Redesigning a minibinder against a MaoC-like domain protein

The starting design was a 90-residue minibinder that laid a four-stranded sheet and its last helix against a MaoC-like domain-containing protein from Pseudomonadota. All structures and binding outcomes described here were computed predictions, with nothing measured in the laboratory.

Target sequence: MPTLVYFEDLEVGSVHVGSNCTCDEAEMLDFALKNDPWPFHLDLVAAAQSPFGERIASGGFIVTLWYRSLIEVYNTNHRRWVFLGGFDWKLKFVRPLRAGDSVQARLVVKDKRVSNKPGRGIVTLSTELRSQESEVVCTVEVIVMVSTRGEP

Starting binder sequence: MSEKEIIEMAKEETRKAVRKIVSPENAGKIIDATVVLKNSLPEKAYYMFVAKAGDEYFLALVIVDKASDEIEYLKASKHPRRTAERLLNN

The predicted pose of the binder on its target:
């Protein structure tokens, strides 16, 4: 049984590092072909002629890597954050990501406050998704609700 | 046309495109093209092929208009062997 992490357990300023995720070419291309099928995300010739000069990952695929990197911050056999939902996202795409690159999330509990609704607190989570060269590829700031102790 | 027939048409057009860019030492080689990714939407079908001619590998994007069953986009380019083989095994 995992230890539940409630609103009261989260410390402002605490740092949580996700797993390293590879930008796999096949996954990147499959995502683009299904969801974002512009030639500059798929065709190397078109990509070379684009403003990026190379084939880059769809922004949405980068977001999937952000999720993937953070799975084991939130949910393992030992630990589960008691999320009740989220409602505000701020995304900033800072640098392109290419097949063969890797990324790792660095999440900071930026702020927390008591909700006017019973049984929950409001937490701001600030994430930098960083490449193998320690450069920021994407930032994701989310405002989420986390259960307080004694609530289902 | 069935999806199978469309893929075979796209495969043949991919082979033709690859013949135009293959290196001289491989010009007479058989071109083997395999669909490695596909997505069929209501109006368009999207295919990616890996092609091989001798020791050269290629990646192609083919987009088919489903109302006409005609290719509206086809581009092939040389592709590194290692990553082409990963796509074939995906």
């Amino acid at each position: 049984m995992p230890t539940l992490v409630y609103f009261e357990d989260l410390e402002v300023g605490s740092v949580h590092v996700g797993s390293n995720c590879t930008c796999d070419e096949a996954e990147m291309l499959d995502f683009a072909l299904k969801n974002d099928p512009w030639p500059f995300h798929l065709d190397l010739v078109a990509a070379a002629q684009s403003p990026f000069g190379e084939r880059i990952a769809s922004g949405g695929f980068i977001v999937t890597l952000w999720y993937r990197s953070l799975i084991e911050v939130y949910n393992t056999n030992h630990r589960r954050w008691v999320f009740l939902g989220g409602f505000d996202w701020k995304l900033k795409f800072v640098r392109p990501l290419r097949a063969g690159d890797s990324v790792q999330a660095r999440l900071v509990v930026k702020d927390k406050r008591v909700s006017n609704k019973p049984g929950r607190g409001i937490v701001t989570l600030s994430t930098e998704l960083r490449s193998q060269e320690s450069e920021v590829v994407c930032t994701v700031e989310v405002i989420v609700m986390v259960s307080t102790r004694g609530e289902p | 046309m069935s999806e199978k027939e469309i893929i075979e048409m796209a495969k043949e057009e991919t082979r033709k495109a690859v013949r135009k860019i293959v290196s001289p030492e491989n010009a007479g080689k058989i071109i083997d093209a395999t669909v490695v990714l596909k997505n069929s939407l209501p109006e368009k079908a999207y295919y990616m092929f890996v092609a091989k001619a001798g020791d050269e590998y290629f990646l192609a994007l083919v987009i088919v208009d489903k109302a006409s069953d005609e290719i509206e986009y086809l581009k092939a380019s040389k592709h590194p062997r290692r990553t082409a083989e990963r796509l074939l095994n995906n």

The binder's sheet covered a largely helical patch of the target. Leu37, Tyr46, Met48 and Leu61 of the binder met a nonpolar surface formed by target Leu29, Leu33, Pro37, Pro39 and Leu42, while binder Leu87 rested against target Ala26 and Leu29. Hydrogen bonds ran from binder Asn39 to the backbone of target Leu33, from binder Tyr73 to target Asp43, and from binder His79 to target Glu25. Each mutant below was made from, and compared with, the best design so far, called the template. All changes were in the binder.

Mutant 1. Tyr46→Arg/Tyr73→Glu replaced two aromatic residues in the sheet. Tyr46 had lain against target Leu33 and Pro37, and Tyr73 had covered target Pro39 and hydrogen-bonded to Asp43. The pair was predicted to weaken binding and was dropped. The mutant could not be placed reliably on the target. Charged groups probably suited these nonpolar contacts poorly, and the glutamate may have repelled Asp43, but either change could have been responsible.

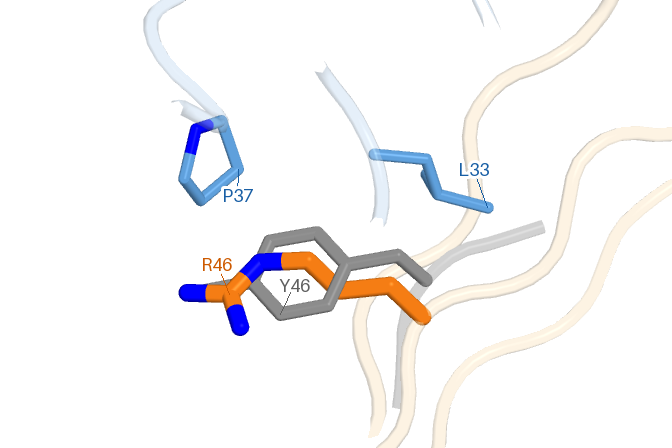
Tyr46→Arg beside target Leu33 and Pro37, with the old side chain in gray, the new one in orange and target residues in blue. Dashes in these pictures mark polar contacts in a single prediction; the text goes by what most predictions agree on, which may be fewer bonds.

Mutant 2. Met48→Trp/Asn90→Trp put large rings in the second strand and at the C-terminus. Met48 had nestled against target Leu29 and Leu42, whereas Asn90 only grazed target Ala26. This mutant was a poorer predicted binder, and the template stayed. Its position on the target was uncertain. A rigid tryptophan may not have fitted where flexible methionine did, although the terminal change could also have contributed.

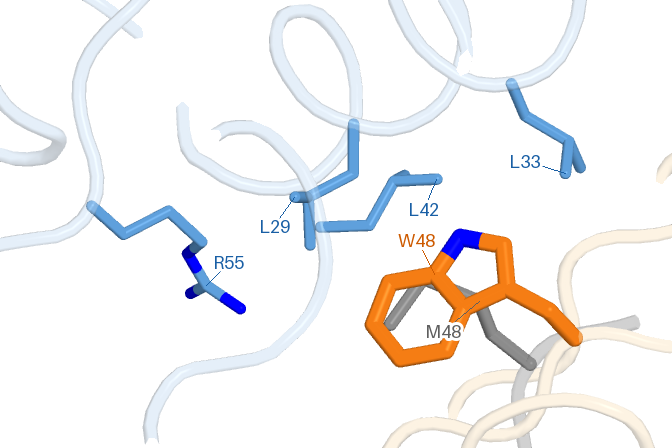
Met48→Trp with target Leu29, Leu33, Leu42 and Arg55.

Mutant 3. Leu37→Gln/Leu87→Met altered two leucines that shared target Leu29. Leu37, in the first strand, also touched target Asp30, and Leu87, in the last helix, touched target Ala26. Together the changes were expected to reduce affinity, so neither was kept. No dependable binding arrangement emerged. A polar amide beside Leu29 was a plausible cost, but it was not tested separately.

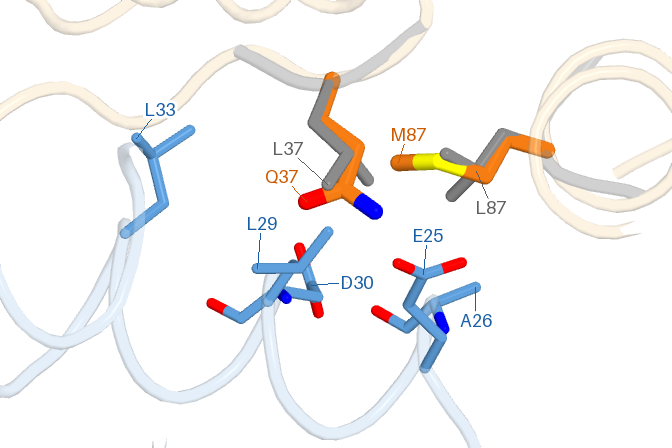
Leu37→Gln/Leu87→Met, overlaid on the template's pose, near target Ala26, Leu29, Asp30 and Leu33.

Mutant 4. Lys75→Asn/Lys78→Pro removed two lysines from the fourth strand. Lys75 had leaned on target Asp43 and Val45, and Lys78 had brushed target Leu44. The mutant was predicted to strengthen binding and became the template. Asn75 kept the lysine's neighbors and added a hydrogen bond to Asp43, while Pro78 remained at the fringe. The short amide may have been better placed than the long lysine, which had formed no salt bridge. Proline may also have stiffened the end of the strand, so the credit belonged to the pair.

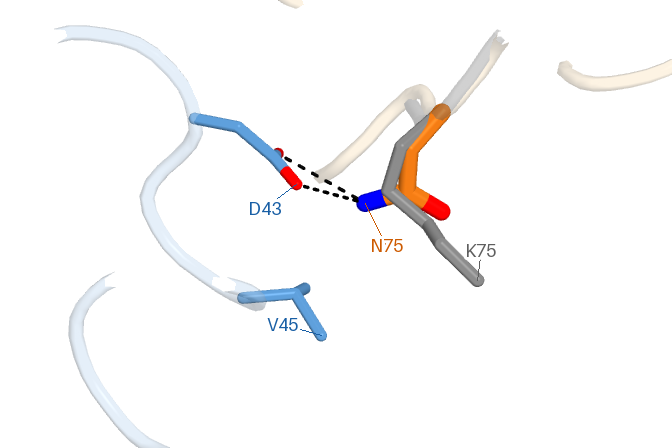
Lys75→Asn next to target Asp43 and Val45.

Mutant 5. Tyr46→Ile/His79→Tyr changed the tyrosine over target Leu33 and Pro37, along with the loop histidine that had hydrogen-bonded to target Glu25. The combination was predicted to be very harmful and was discarded. With no trustworthy model of the complex, the cause stayed open. Isoleucine may have covered less surface than the ring it replaced, or the new tyrosine may have crowded the loop.

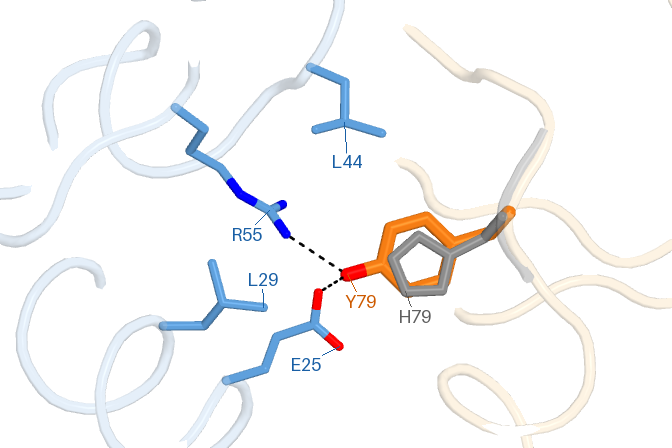
His79→Tyr among target Glu25, Leu29, Leu44 and Arg55.

Mutant 6. Leu59→Met/Arg82→Lys made two conservative changes. Leu59, in the third strand, had only skimmed target Leu29 and Arg55, and Arg82, in the last helix, had no lasting target contact. The result was a better predicted binder, and both changes were carried forward. Met59 still only skimmed Leu29, and Lys82 made no steady contact either. Elsewhere, binder His79 gained a hydrogen bond to target Arg55, and binder Thr83 settled against target Glu25 and hydrogen-bonded to it, while Met48 lost its contact with Leu29. The benefit probably came indirectly, through a small shift in how the loop and helix sat.

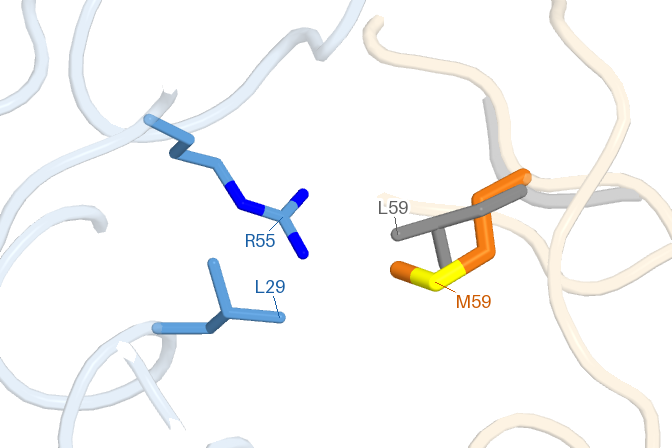
Leu59→Met near target Leu29 and Arg55.

Mutant 7. Ser77→Lys lengthened a small residue of the fourth strand that had lightly touched target Asp43, Leu44 and Val45. This change was expected to reduce affinity sharply, and serine was retained. The mutant had no well-defined position on the target. A positive charge near Asp43 might have looked attractive, but the strand ran close to the target here and probably left too little room for lysine.

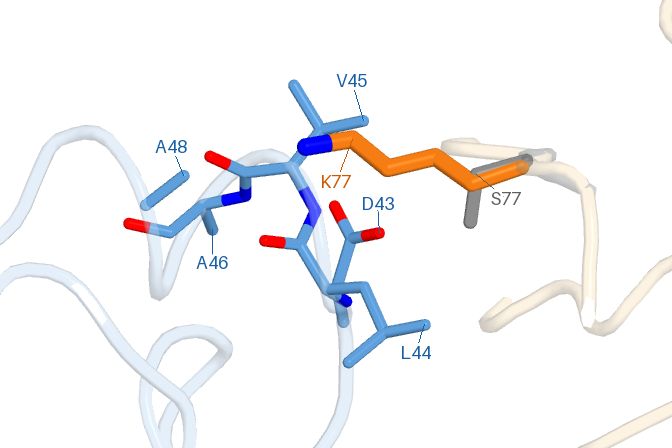
Ser77→Lys, overlaid on the template's pose, beside target Asp43, Leu44, Val45 and Ala46.

Mutant 8. Ser40→Asp added a negative charge in the first strand, at a position with no regular target contact. It was predicted to be harmless, though without benefit, and was not adopted. Asp40 likewise stayed clear of the target, which probably explained the tolerance. The hydrogen bond from binder His79 to target Glu25 disappeared at no evident cost.

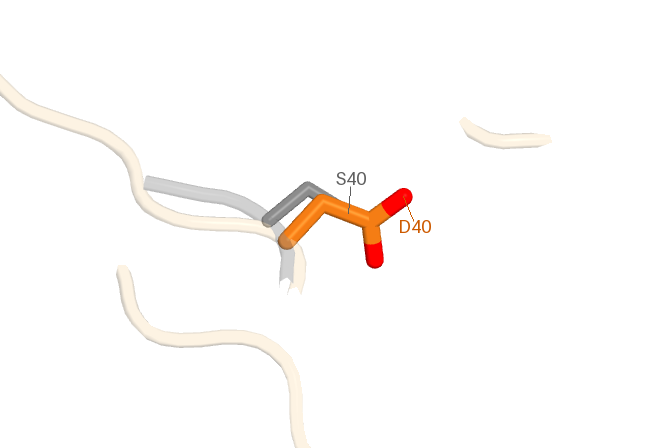
Ser40→Asp, with no target residue close enough to be drawn.

Mutant 9. Ala10→Leu enlarged a residue in the first helix that lay away from the target. The change was predicted to be helpful, and this mutant became the template. Leu10 did not reach the target either, and the bond between binder His79 and target Glu25 was lost, so the contacts did not explain the gain. Leucine may have filled out the binder's own core and steadied the sheet.

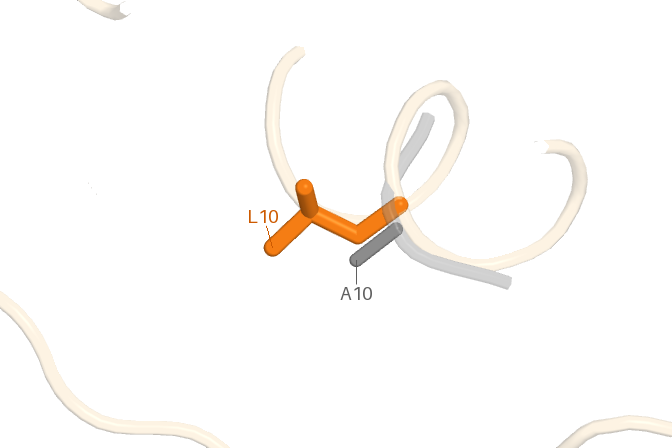
Ala10→Leu, with no target residue near enough to appear.

Mutant 10. Asn39→Gly removed a side chain from the first strand. Asn39 had hydrogen-bonded to the backbone of target Leu33 and Lys34 and rested against Lys34. Binding was predicted to weaken, so asparagine stayed. Gly39 hardly reached either residue. Binder Leu37 also lost touch with target Leu33, as did binder Thr83 with target Ala26, and His79 traded its bond to target Arg55 for one to Glu25. The amide had probably anchored this edge of the sheet to the end of the target helix.

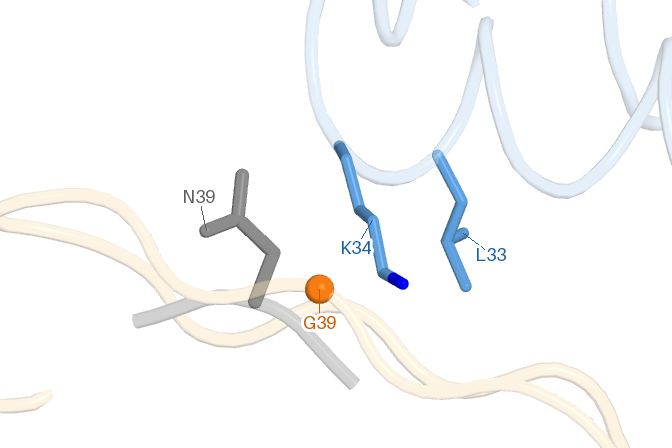
Asn39→Gly opposite target Leu33 and Lys34.

Mutant 11. His79→Leu made the loop residue nonpolar. In the template, the histidine had touched target Leu44 and hydrogen-bonded to Arg55. The change was expected to enhance affinity and was carried forward. Leu79 made only glancing contact with target Glu25 and Leu29, but its surroundings rearranged. Binder Met48 regained target Leu29, Tyr73 closed against Asp43, and Ser77 met Leu44. In exchange, binder Leu37 left Leu29, Met48 left Leu42, and Leu61 left Asp43. The histidine's shifting hydrogen bonds had apparently been worth little, and leucine may have let the sheet seat more comfortably.

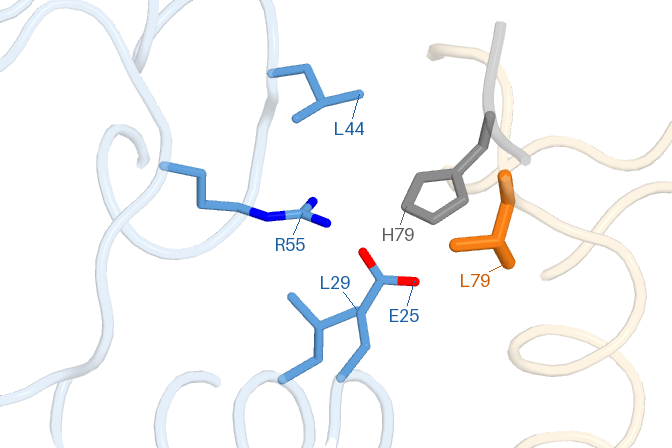
His79→Leu with target Glu25, Leu29, Leu44 and Arg55.

Mutant 12. Tyr46→Pro changed only the second-strand tyrosine lying on target Leu33 and Pro37. It gave a poorer predicted binder and was set aside. Pro46 still touched both residues, so the pattern of contacts did not account for the loss. Proline offered less surface than tyrosine and lacked a backbone NH, which may have disturbed the strand.

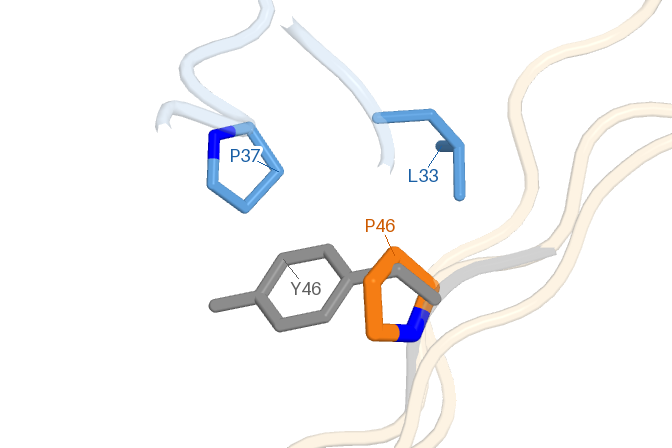
Tyr46→Pro against target Leu33 and Pro37.

Mutant 13. Tyr46→Leu/Leu87→Ile kept both positions hydrophobic. Tyr46 had covered target Leu33 and Pro37, and Leu87 had rested on target Ala26. The pair was predicted to weaken binding greatly, and the template stood. Leu46 now met target Pro39, and Ile87 met Leu33, in place of their former partners. Binder Asn39, Met48 and Tyr73 lost their packing against target Lys34, Leu29 and Pro39, respectively. The binder appeared to have slipped, suggesting that shape mattered as well as hydrophobicity at one or both positions.

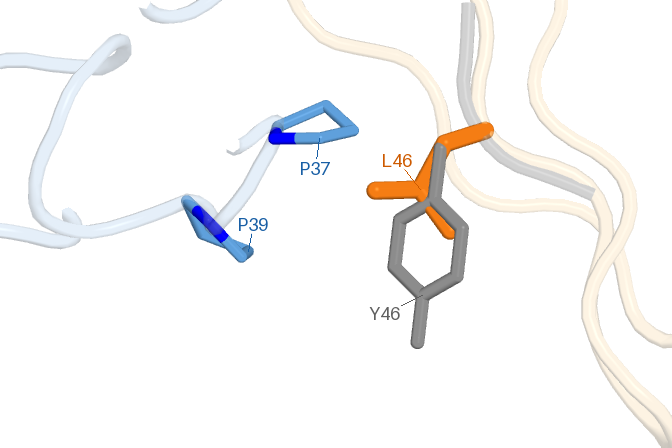
Tyr46→Leu near target Pro37 and Pro39, with the template overlaid on the mutant's pose.

Mutant 14. Tyr73→Leu/Arg86→Trp replaced two residues that engaged target aspartates. Tyr73 had lain against Pro39 and Asp43 and hydrogen-bonded to the latter, while Arg86, in the last helix, had formed a salt bridge with Asp24 and touched Ala26. This was a much poorer predicted binder and was not kept. Leu73 held only Pro39, and Trp86 lay on Ala26 and Asp30. Binder Leu61 and Asn75 picked up contacts with target Asp43 and Val45, and Asn39 lost its packing against Lys34. The added nonpolar surface probably could not repay the lost hydrogen bond and salt bridge, whose separate values remained unknown.

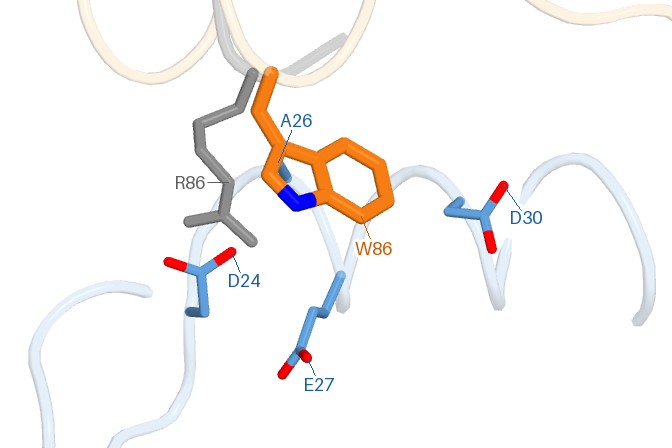
Arg86→Trp among target Asp24, Ala26, Glu27 and Asp30.

Mutant 15. Asn39→Gln/Ser77→Pro altered both edge strands of the sheet. Asn39 had bonded to the backbone of target Leu33 and Lys34, and Ser77 had sat against target Leu44. A large fall in affinity was expected, and the template was unchanged. The complex could not be modelled with confidence. Glutamine may have overshot the backbone groups that asparagine reached, or a proline directly before Pro78 may have distorted the fourth strand.

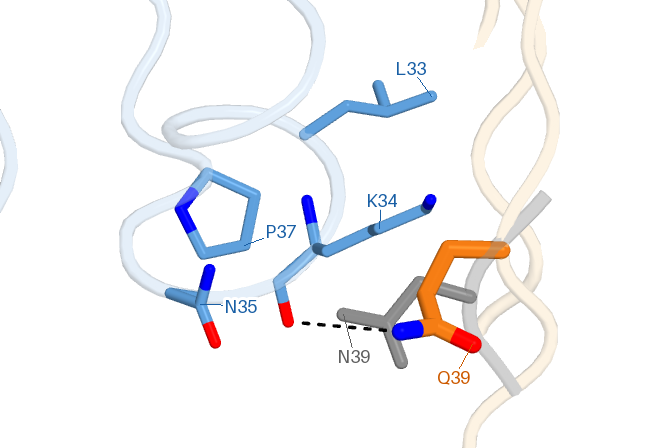
Asn39→Gln near target Leu33, Lys34, Asn35 and Pro37.

Mutant 16. Met48→Gly stripped the side chain from the second-strand residue that touched target Leu29 and Leu33 in this template. The change was predicted to be severely harmful, and methionine was retained. Gly48 made only faint contact with Leu33. Binder Tyr46 also came away from Leu33, and Asn39 no longer packed against Lys34. Glycine probably left a cavity in the hydrophobic center and may have loosened the strand as well.

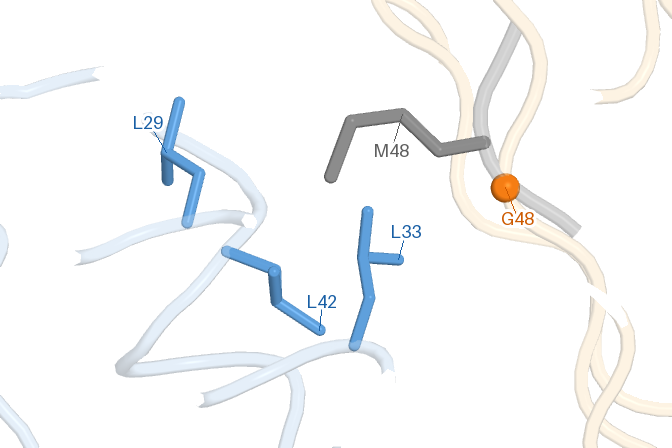
Met48→Gly facing target Leu29, Leu33 and Leu42.

The best design overall was mutant 11, which carried Ala10→Leu/Leu59→Met/Lys75→Asn/Lys78→Pro/His79→Leu/Arg82→Lys. It was a far better predicted binder than the starting design, and its interface was modelled with confidence.

Final binder sequence: MSEKEIIEMLKEETRKAVRKIVSPENAGKIIDATVVLKNSLPEKAYYMFVAKAGDEYFMALVIVDKASDEIEYLNASPLPRKTAERLLNN

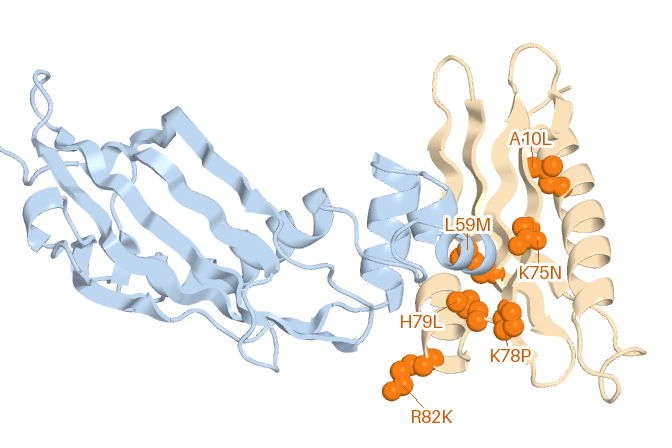
The final complex, with the target in pale blue, the binder in pale orange and side chains that differ from the start as orange spheres.

For this target, the predictions favored a close-fitting hydrophobic center on the binder's sheet. Met48 covered target Leu29 and Leu33, Tyr46 covered Leu33 and Pro37, Leu37 met Asp30 and Leu33, and Leu61 met Pro39 and Leu42. Single changes supported a flexible nonpolar side chain at position 48 and tyrosine at 46, where no replacement tried did as well. Leu87 extended this surface to target Ala26.

Around that center, the predictions favored well-placed polar partners. Binder Asn39 bonded to the backbone of target Leu33 and Lys34, and Tyr73 and Asn75 bonded to Asp43. At the binder's C-terminal end, Thr83, Arg86 and Asn90 paired with target Glu25, Asp24 and Asp30, respectively. Of these polar residues, only Asn39 was changed on its own. Position 77 did best with a small serine, and position 79 with leucine in place of histidine.

The predictions argued against glycine at positions 39 and 48, proline at 46 and lysine at 77. Less certainly, since the changes came in pairs, they also disfavored charge or extra bulk in the hydrophobic center and nonpolar replacements for the partners of the target's aspartates. They favored preserving the central contacts while adjusting the rim and the binder's own framework.